# A nanobody against an archaeal PadR-like regulator

The target was a transcriptional regulator of the PadR-like family, from Archaea.

Target sequence: MEEKLTKENLWLYILSILKERPAYPYEIGKLIEERFGWKPARVTAYMVMRSLRAKGYVRISVRRGEDTGKMRNYYEITESGIKLLEKGLQFLEKTLESLKGEHK

Starting nanobody, numbered sequentially along the chain: QVQLQESGGGLVQPGGSLRLSCAASGSAVSIYIMGWYRQDPGKGRELVALIKRDGSTAYAGSVKGRFTISRDNAKNTVYLEMSSLKPEDTAVYYCNAVNMSAMSLFQQFWGQGTQVTVSS

Backbone model:
Amino acid sequence: MEEKLTKENLWLYILSILKERPAYPYEIGKLIEERFGWKPARVTAYMVMRSLRAKGYVRISVRRGEDTGKMRNYYEITESGIKLLEKGLQFLEKTLESLKGEHK
Amino acid sequence: QVQLQESGGGLVQPGGSLRLSCAASGSAVSIYIMGWYRQDPGKGRELVALIKRDGSTAYAGSVKGRFTISRDNAKNTVYLEMSSLKPEDTAVYYCNAVNMSAMSLFQQFWGQGTQVTVSS
Repeated sequence: MEEKLTKENLWLYILSILKERPAYPYEIGKLIEERFGWKPARVTAYMVMRSLRAKGYVRISVRRGEDTGKMRNYYEITESGIKLLEKGLQFLEKTLESLKGEHK
Repeated sequence: QVQLQESGGGLVQPGGSLRLSCAASGSAVSIYIMGWYRQDPGKGRELVALIKRDGSTAYAGSVKGRFTISRDNAKNTVYLEMSSLKPEDTAVYYCNAVNMSAMSLFQQFWGQGTQVTVSS
């Protein structure tokens, strides 16, 4: 149950993280774990990130790492990504409100 | 990608019954989370019922026990059976299709709506 929900909607978690700040690819799993209490499989996170990039919801920036001096890729959310995230969250919120508001 | 057309609305007395239909074309209903929403004048749309891809259903508390959502994949149609109708059920009813997954991310489609009026 939890695994199905997290796999199907991993893009929500990734975009939520990136809306707050850009992140290195290797950080995504840890940031999800810290914020949401579970860690995605690395292959799954990679595949979802590739899809988000291909569709224009996430872009890559290249910056020199202050701690290493090496060029590193960062992921950043795009304006389209923010709009997608907001639509998804709106749908879930409206659904939950309707179900919870009717519990008497 | 999917087009939705509601039908079956009308005027009915309190305690009466209606069956709403949502005919889909362009895509199979089975790939979507299908739902019925309703809208009072001057207010936003509120969820009435959902049917998920696996066939499981959920209902707003105000209609639970009185309304039933169902899906006929062969006819590519979703239904809302409404019974014990009350004046408070008066609204425009909208069919909704959502695909929300790792592959499709988020897609949402609406029908044009059908009026249900419950009055004595």

Every structure and effect described here is a prediction, and none comes from a binding experiment.

## Mutant 1

M103→F and L105→F, both in the nanobody's CDR3, were predicted to strengthen binding. The starting design had no reliable placement on the target, but this mutant did. F103 lay against the target's M47 and V48. F105 packed among target W11, S51, L52, K55, Y57 and L84, and its backbone hydrogen-bonded to W11. Rigid rings plausibly suited this largely hydrophobic surface, though neither change was tested alone. The mutant became the reference, the design on which further changes were made.

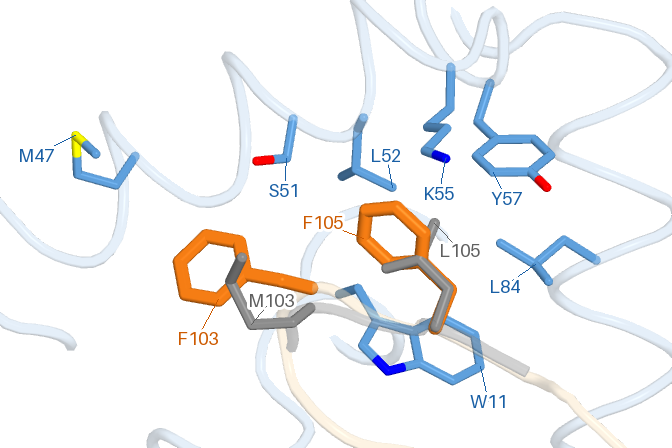
L105→F and M103→F by target W11, M47, L52 and Y57, with old side chains gray, new ones orange and target residues blue. In every panel, a dashed line is a polar contact in that particular model; the text counts only contacts that most of the models share.

## Mutant 2

With K52→F in CDR2 and F105→G, the nanobody was predicted to bind far more weakly, and it lost its defined pose. K52 had only grazed the target's M1. Removing the well-packed ring at position 105 was the likelier cause, since glycine leaves nothing in its place.

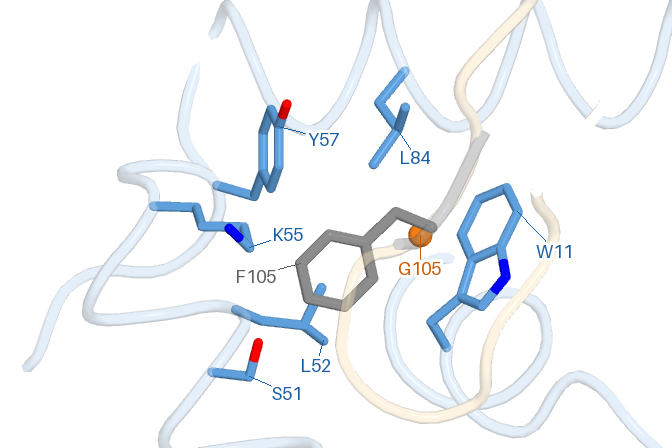
F105→G near target W11, L52, Y57 and L84.

## Mutant 3

The CDR3 pair V98→I and F105→V was predicted to weaken binding greatly. No convincing complex remained. V98 had rested on the target's F91, and isoleucine added little bulk there. Valine, although hydrophobic, was probably too short to span F105's site from target W11 to Y57.

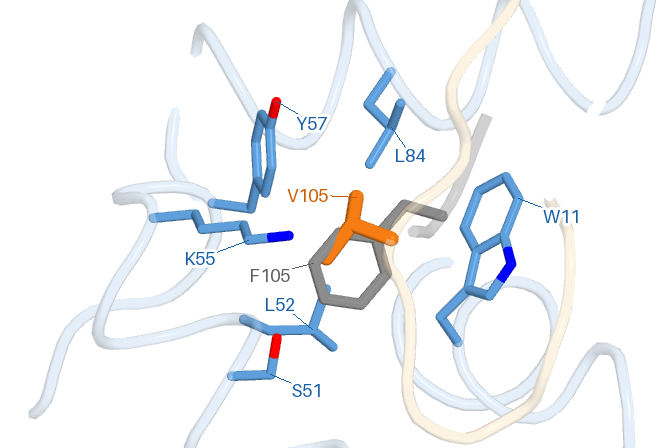
F105→V among target W11, S51, L52 and Y57.

## Mutant 4

Much weaker binding was predicted for A58→Y in CDR2 with F106→Y in CDR3, and the placement became uncertain. A58 had touched the target's L99, while F106 had packed against target W11, K87, G88 and F91. Either a bulky ring replacing alanine or a hydroxyl entering a snug site could have been responsible.

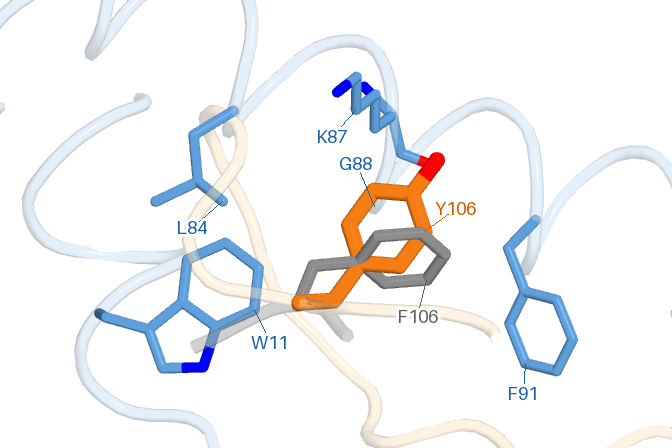
F106→Y overlaid on the reference pose, with target W11, K87, G88 and F91.

## Mutant 5

L50→D in CDR2 and S101→V in CDR3 were predicted to weaken binding sharply, leaving no trustworthy pose. L50 had brushed the target's T95, and S101 had made a backbone hydrogen bond to target W11. Aspartate may have been costly to shield from water, or branched valine may have disturbed the loop's approach.

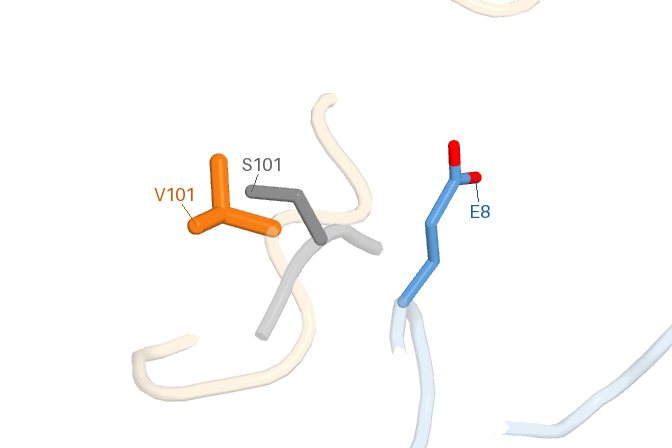
S101→V overlaid on the reference pose, beside target E8.

## Mutant 6

The mutant carrying A58→M and F106→I was predicted to bind much more weakly and could not be placed reliably. Methionine added bulk beside the target's L99, while isoleucine removed the flat face that had lain against target W11, G88 and F91. Their effects could not be separated.

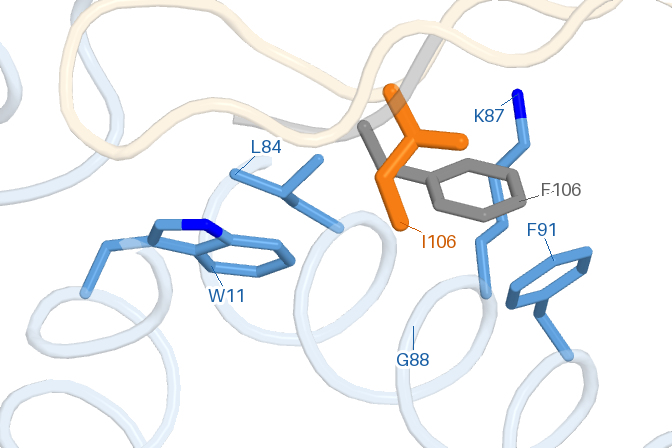
F106→I near target W11, K87, G88 and F91.

## Mutant 7

Combining N96→I with F103→W in CDR3 was predicted to weaken binding severely. The pose did not hold. N96 had made only glancing contact with the target's F91, so any harm there may have come through loop shape. Tryptophan may also have been too broad for F103's place on target M47 and V48.

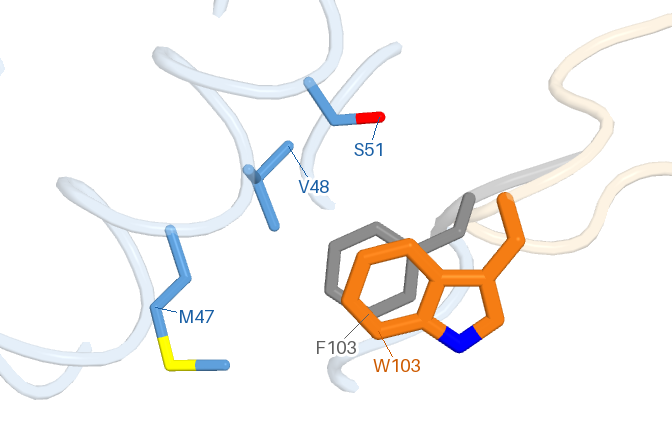
F103→W beside target M47, V48 and S51.

## Mutant 8

For A102→V and F106→L, both in CDR3, the prediction was far weaker binding, without a settled pose. A102 had sat lightly against target E8, W11 and V48, where branching might not fit. Leucine kept position 106 hydrophobic but perhaps could not reproduce the ring's packing on target W11 and F91.

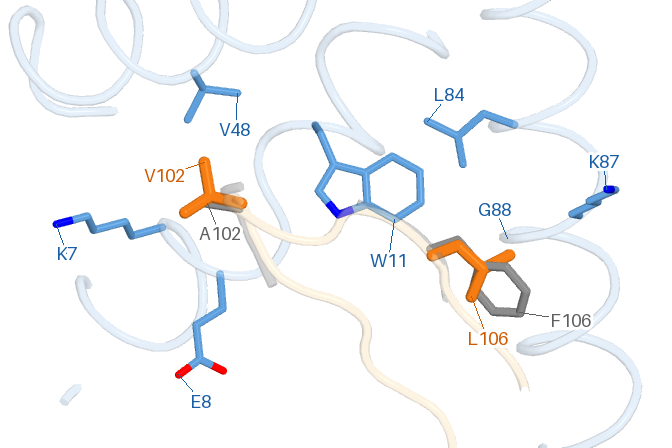
F106→L and A102→V near target E8, W11, V48 and G88.

## Mutant 9

With A58→G in CDR2 and M100→F in CDR3, the nanobody was predicted to bind more tightly. M100 had packed on target W11, G88, F91 and L92, with backbone hydrogen bonds to N9 and W11. F100 lost those bonds but extended the packing to target N9 and L12, suggesting that a ring filled the site better. G58 only skimmed target S98 and L99.

Elsewhere, the nanobody's I33 settled on target F91 and its L50 on T95, and its F103 gained a backbone hydrogen bond to K55. Framework residue L47 lost its packing on target T95, S98 and L99. The benefit belonged to the pair of changes, and this mutant became the reference.

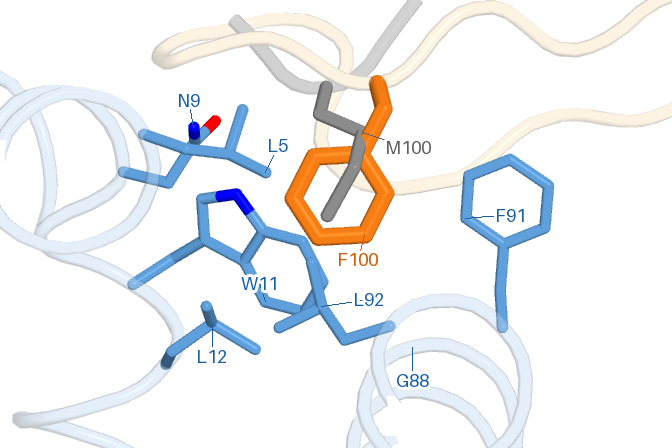
M100→F among target N9, W11, L12, F91 and L92.

## Mutant 10

V98→F together with F105→Y was predicted to weaken binding greatly, and no dependable pose emerged. Position 98 brought a much larger side chain to the target's F91. Tyrosine kept the ring at 105, but its hydroxyl may have lacked room or a partner near target L52 and L84.

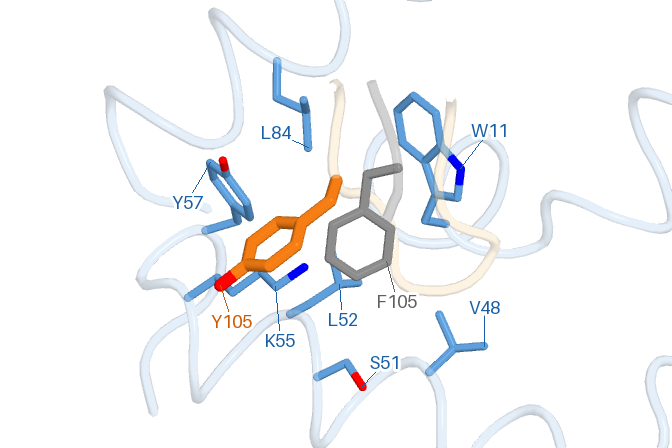
F105→Y overlaid on the reference pose, with target W11, L52, Y57 and L84.

## Mutant 11

I31→D in CDR1, K52→M in CDR2 and S101→G in CDR3 were together predicted to strengthen binding. K52 had by now only brushed the target's L99, whereas M52 packed on target M1, L5, T95 and L99. A flexible, uncharged side chain plausibly suited that nonpolar patch. G101 kept serine's backbone hydrogen bonds to target N9 and W11, and position 31 made no lasting contact before or after. The nanobody's F100 lost its contact with target L92. Methionine offered the clearest explanation, though it was not isolated, and all three changes entered the reference.

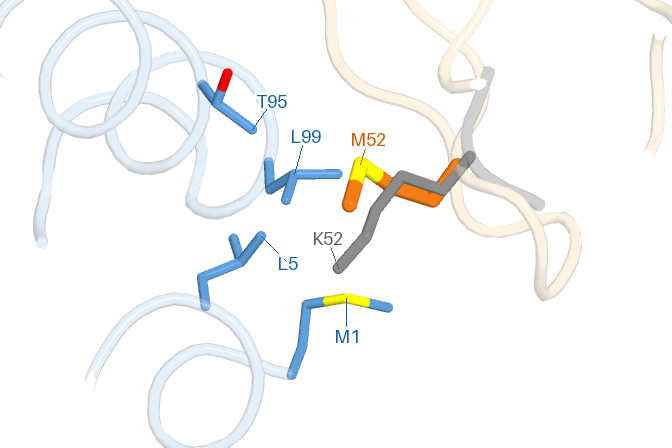
K52→M among target M1, L5, T95 and L99.

## Mutant 12

The nanobody was predicted to bind far more weakly with Y59→Q in CDR2 and V98→F. Y59 had made a backbone-to-backbone hydrogen bond with the target's S98, but Q59 merely grazed target S98, L99 and E102. The nanobody's M52 also came off target T95 and L99. F98 still packed on target F91, so the visible damage was in CDR2, although the larger ring could have helped displace it.

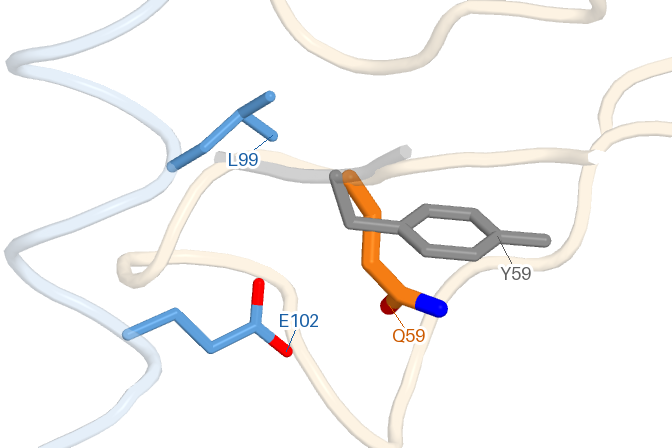
Y59→Q near target L99 and E102, with the reference overlaid on the mutant's pose.

## Mutant 13

L50→H and F100→E were predicted to weaken binding drastically, leaving the placement unresolved. L50 had packed on the target's T95, and F100 on target L5, N9, W11, G88 and F91. Both changes made hydrophobic contacts polar, and burying glutamate among those residues was probably especially costly.

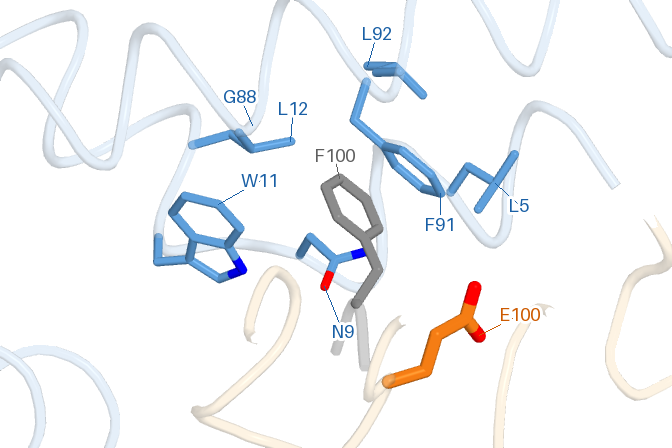
F100→E overlaid on the reference pose, with target L5, W11, L12 and F91.

## Mutant 14

Pairing I33→D in CDR1 with Y59→L gave a mutant predicted to bind much more weakly, with no clear pose. Aspartate was a poor chemical match for the target's F91, which I33 had covered. Leucine could in principle keep Y59's backbone bond to target S98, but the ring may have helped position that backbone.

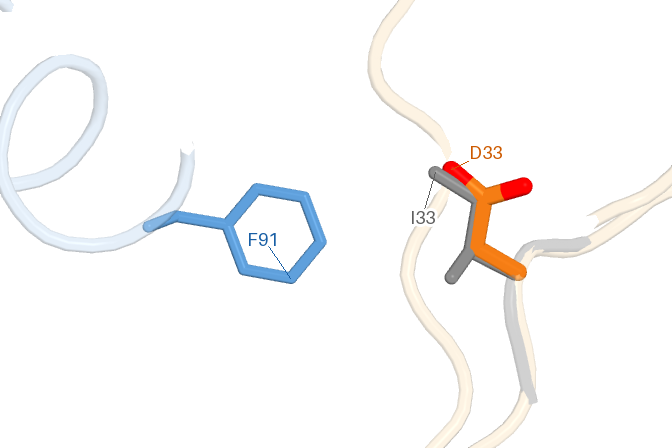
I33→D overlaid on the reference pose, beside target F91.

## Mutant 15

Y59→F and F103→Y were predicted to leave binding essentially unchanged. F59 kept the backbone hydrogen bond to target S98. Y103 preserved both the packing on target M47 and V48 and the backbone bond to K55. The hydroxyl seemed to matter little at either position, and the reference stayed as it was.

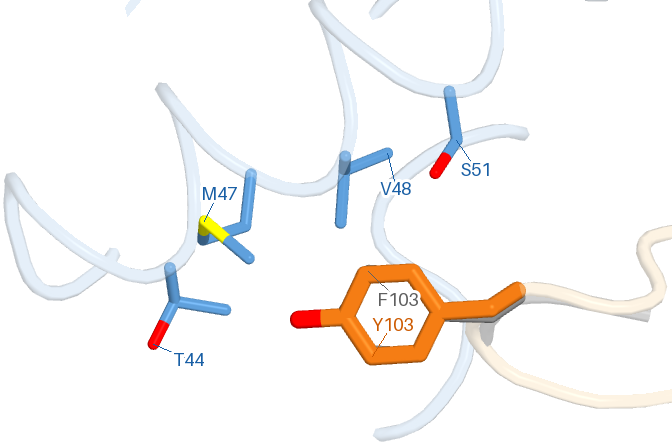
F103→Y beside target T44, M47, V48 and S51.

## Mutant 16

A102→M with F105→L was predicted to weaken binding considerably. M102 kept alanine's backbone bond to target N9 and added packing on target E8, T44 and V48. L105, however, no longer reached target S51 and K55. The nanobody's L47 shifted from target K94 to S98, and its M52 left T95 and L99. The added contacts apparently did not make up for a smaller anchor and a shifted interface.

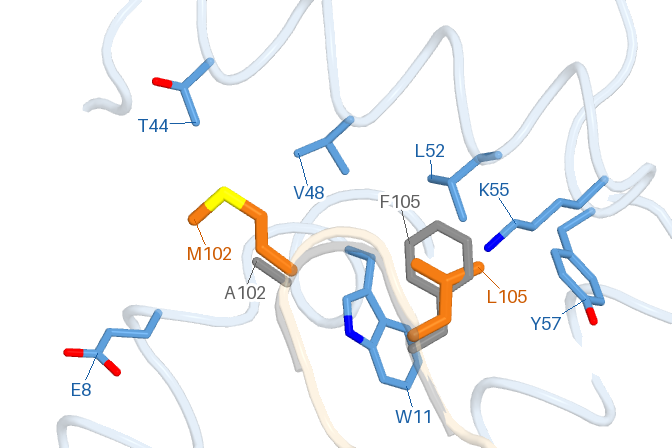
F105→L and A102→M near target E8, W11, V48 and L52.

## Mutant 17

Far weaker binding was predicted for Y59→L with F105→I, and the model found no secure placement. Aromatic rings were removed both beside the target's S98 and from the site around target W11, L52 and Y57. Isoleucine probably filled the latter poorly, though position 59 may have contributed.

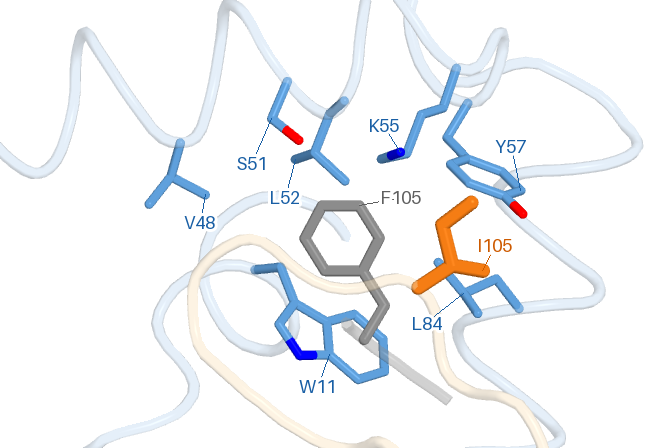
F105→I among target W11, L52, Y57 and L84.

## Mutant 18

With T57→V in CDR2 and G101→F, the nanobody was predicted to bind much more weakly. Position 57 traded a faint contact with target L99 for one with M1. F101 packed on target E8 but lost glycine's backbone bonds to N9 and W11. The nanobody's R53 gained a salt bridge to target E8, and its F100 a backbone bond to W11. However, its M52 again left target T95 and L99, and its L47 moved from K94 to S98. The bulky ring probably pushed the loop out of position.

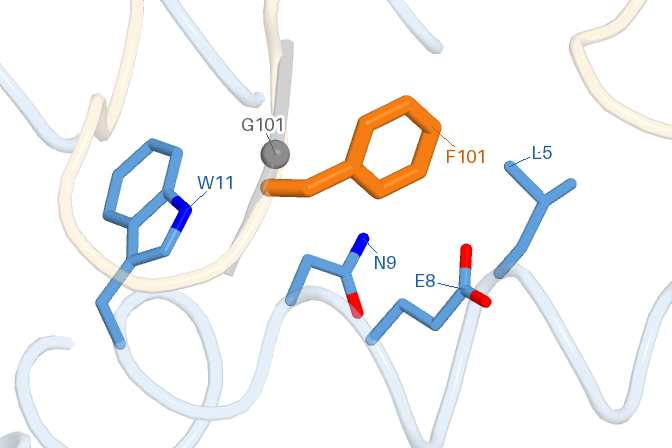
G101→F near target L5, E8, N9 and W11.

## What the target wants from a binder

Mutant 11 was the best design overall, carrying I31→D, K52→M, A58→G, M100→F, S101→G, M103→F and L105→F. It was predicted to bind far more tightly than the starting nanobody, with moderate confidence in its interface.

Final sequence: QVQLQESGGGLVQPGGSLRLSCAASGSAVSDYIMGWYRQDPGKGRELVALIMRDGSTGYAGSVKGRFTISRDNAKNTVYLEMSSLKPEDTAVYYCNAVNFGAFSFFQQFWGQGTQVTVSS

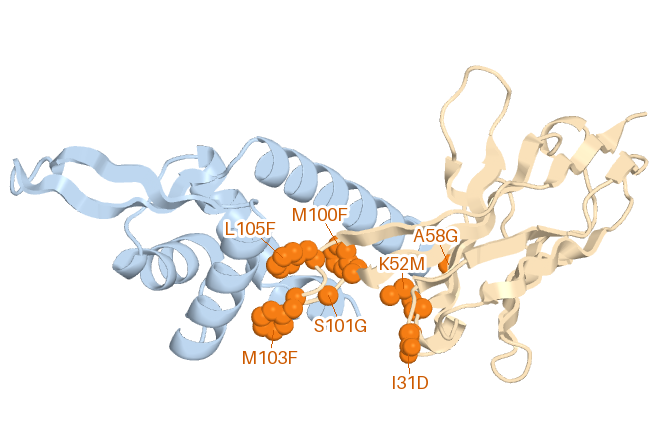
The final complex, with the target pale blue, the nanobody pale orange and side chains that differ from the start as orange spheres.

The predictions favored an aromatic CDR3 on a largely helical, hydrophobic surface. The nanobody's F100, F105 and F106 surrounded the target's W11, with F100 and F106 also reaching F91, and F105 reaching L52, Y57 and L84. Position 103 accepted phenylalanine or tyrosine against target M47 and V48. Small residues at 101 and 102 went with backbone hydrogen bonds to target N9 and, from 101, to W11.

Around this core, the models favored nonpolar side chains: the nanobody's I33 and V98 on target F91, its L47 on K94, its L50 on T95, and its M52 against M1, L5, T95 and L99. An aromatic residue at 59 accompanied the backbone bond to target S98.

Changes always came in combination, so the warnings are inferences. The predictions argued against replacing F105 or F106, even with tyrosine or leucine, and against polar or charged residues at 33, 50 and 100. They also disfavored added bulk at 58, 98, 101 and 102, tryptophan at 103, and loss of the ring at 59.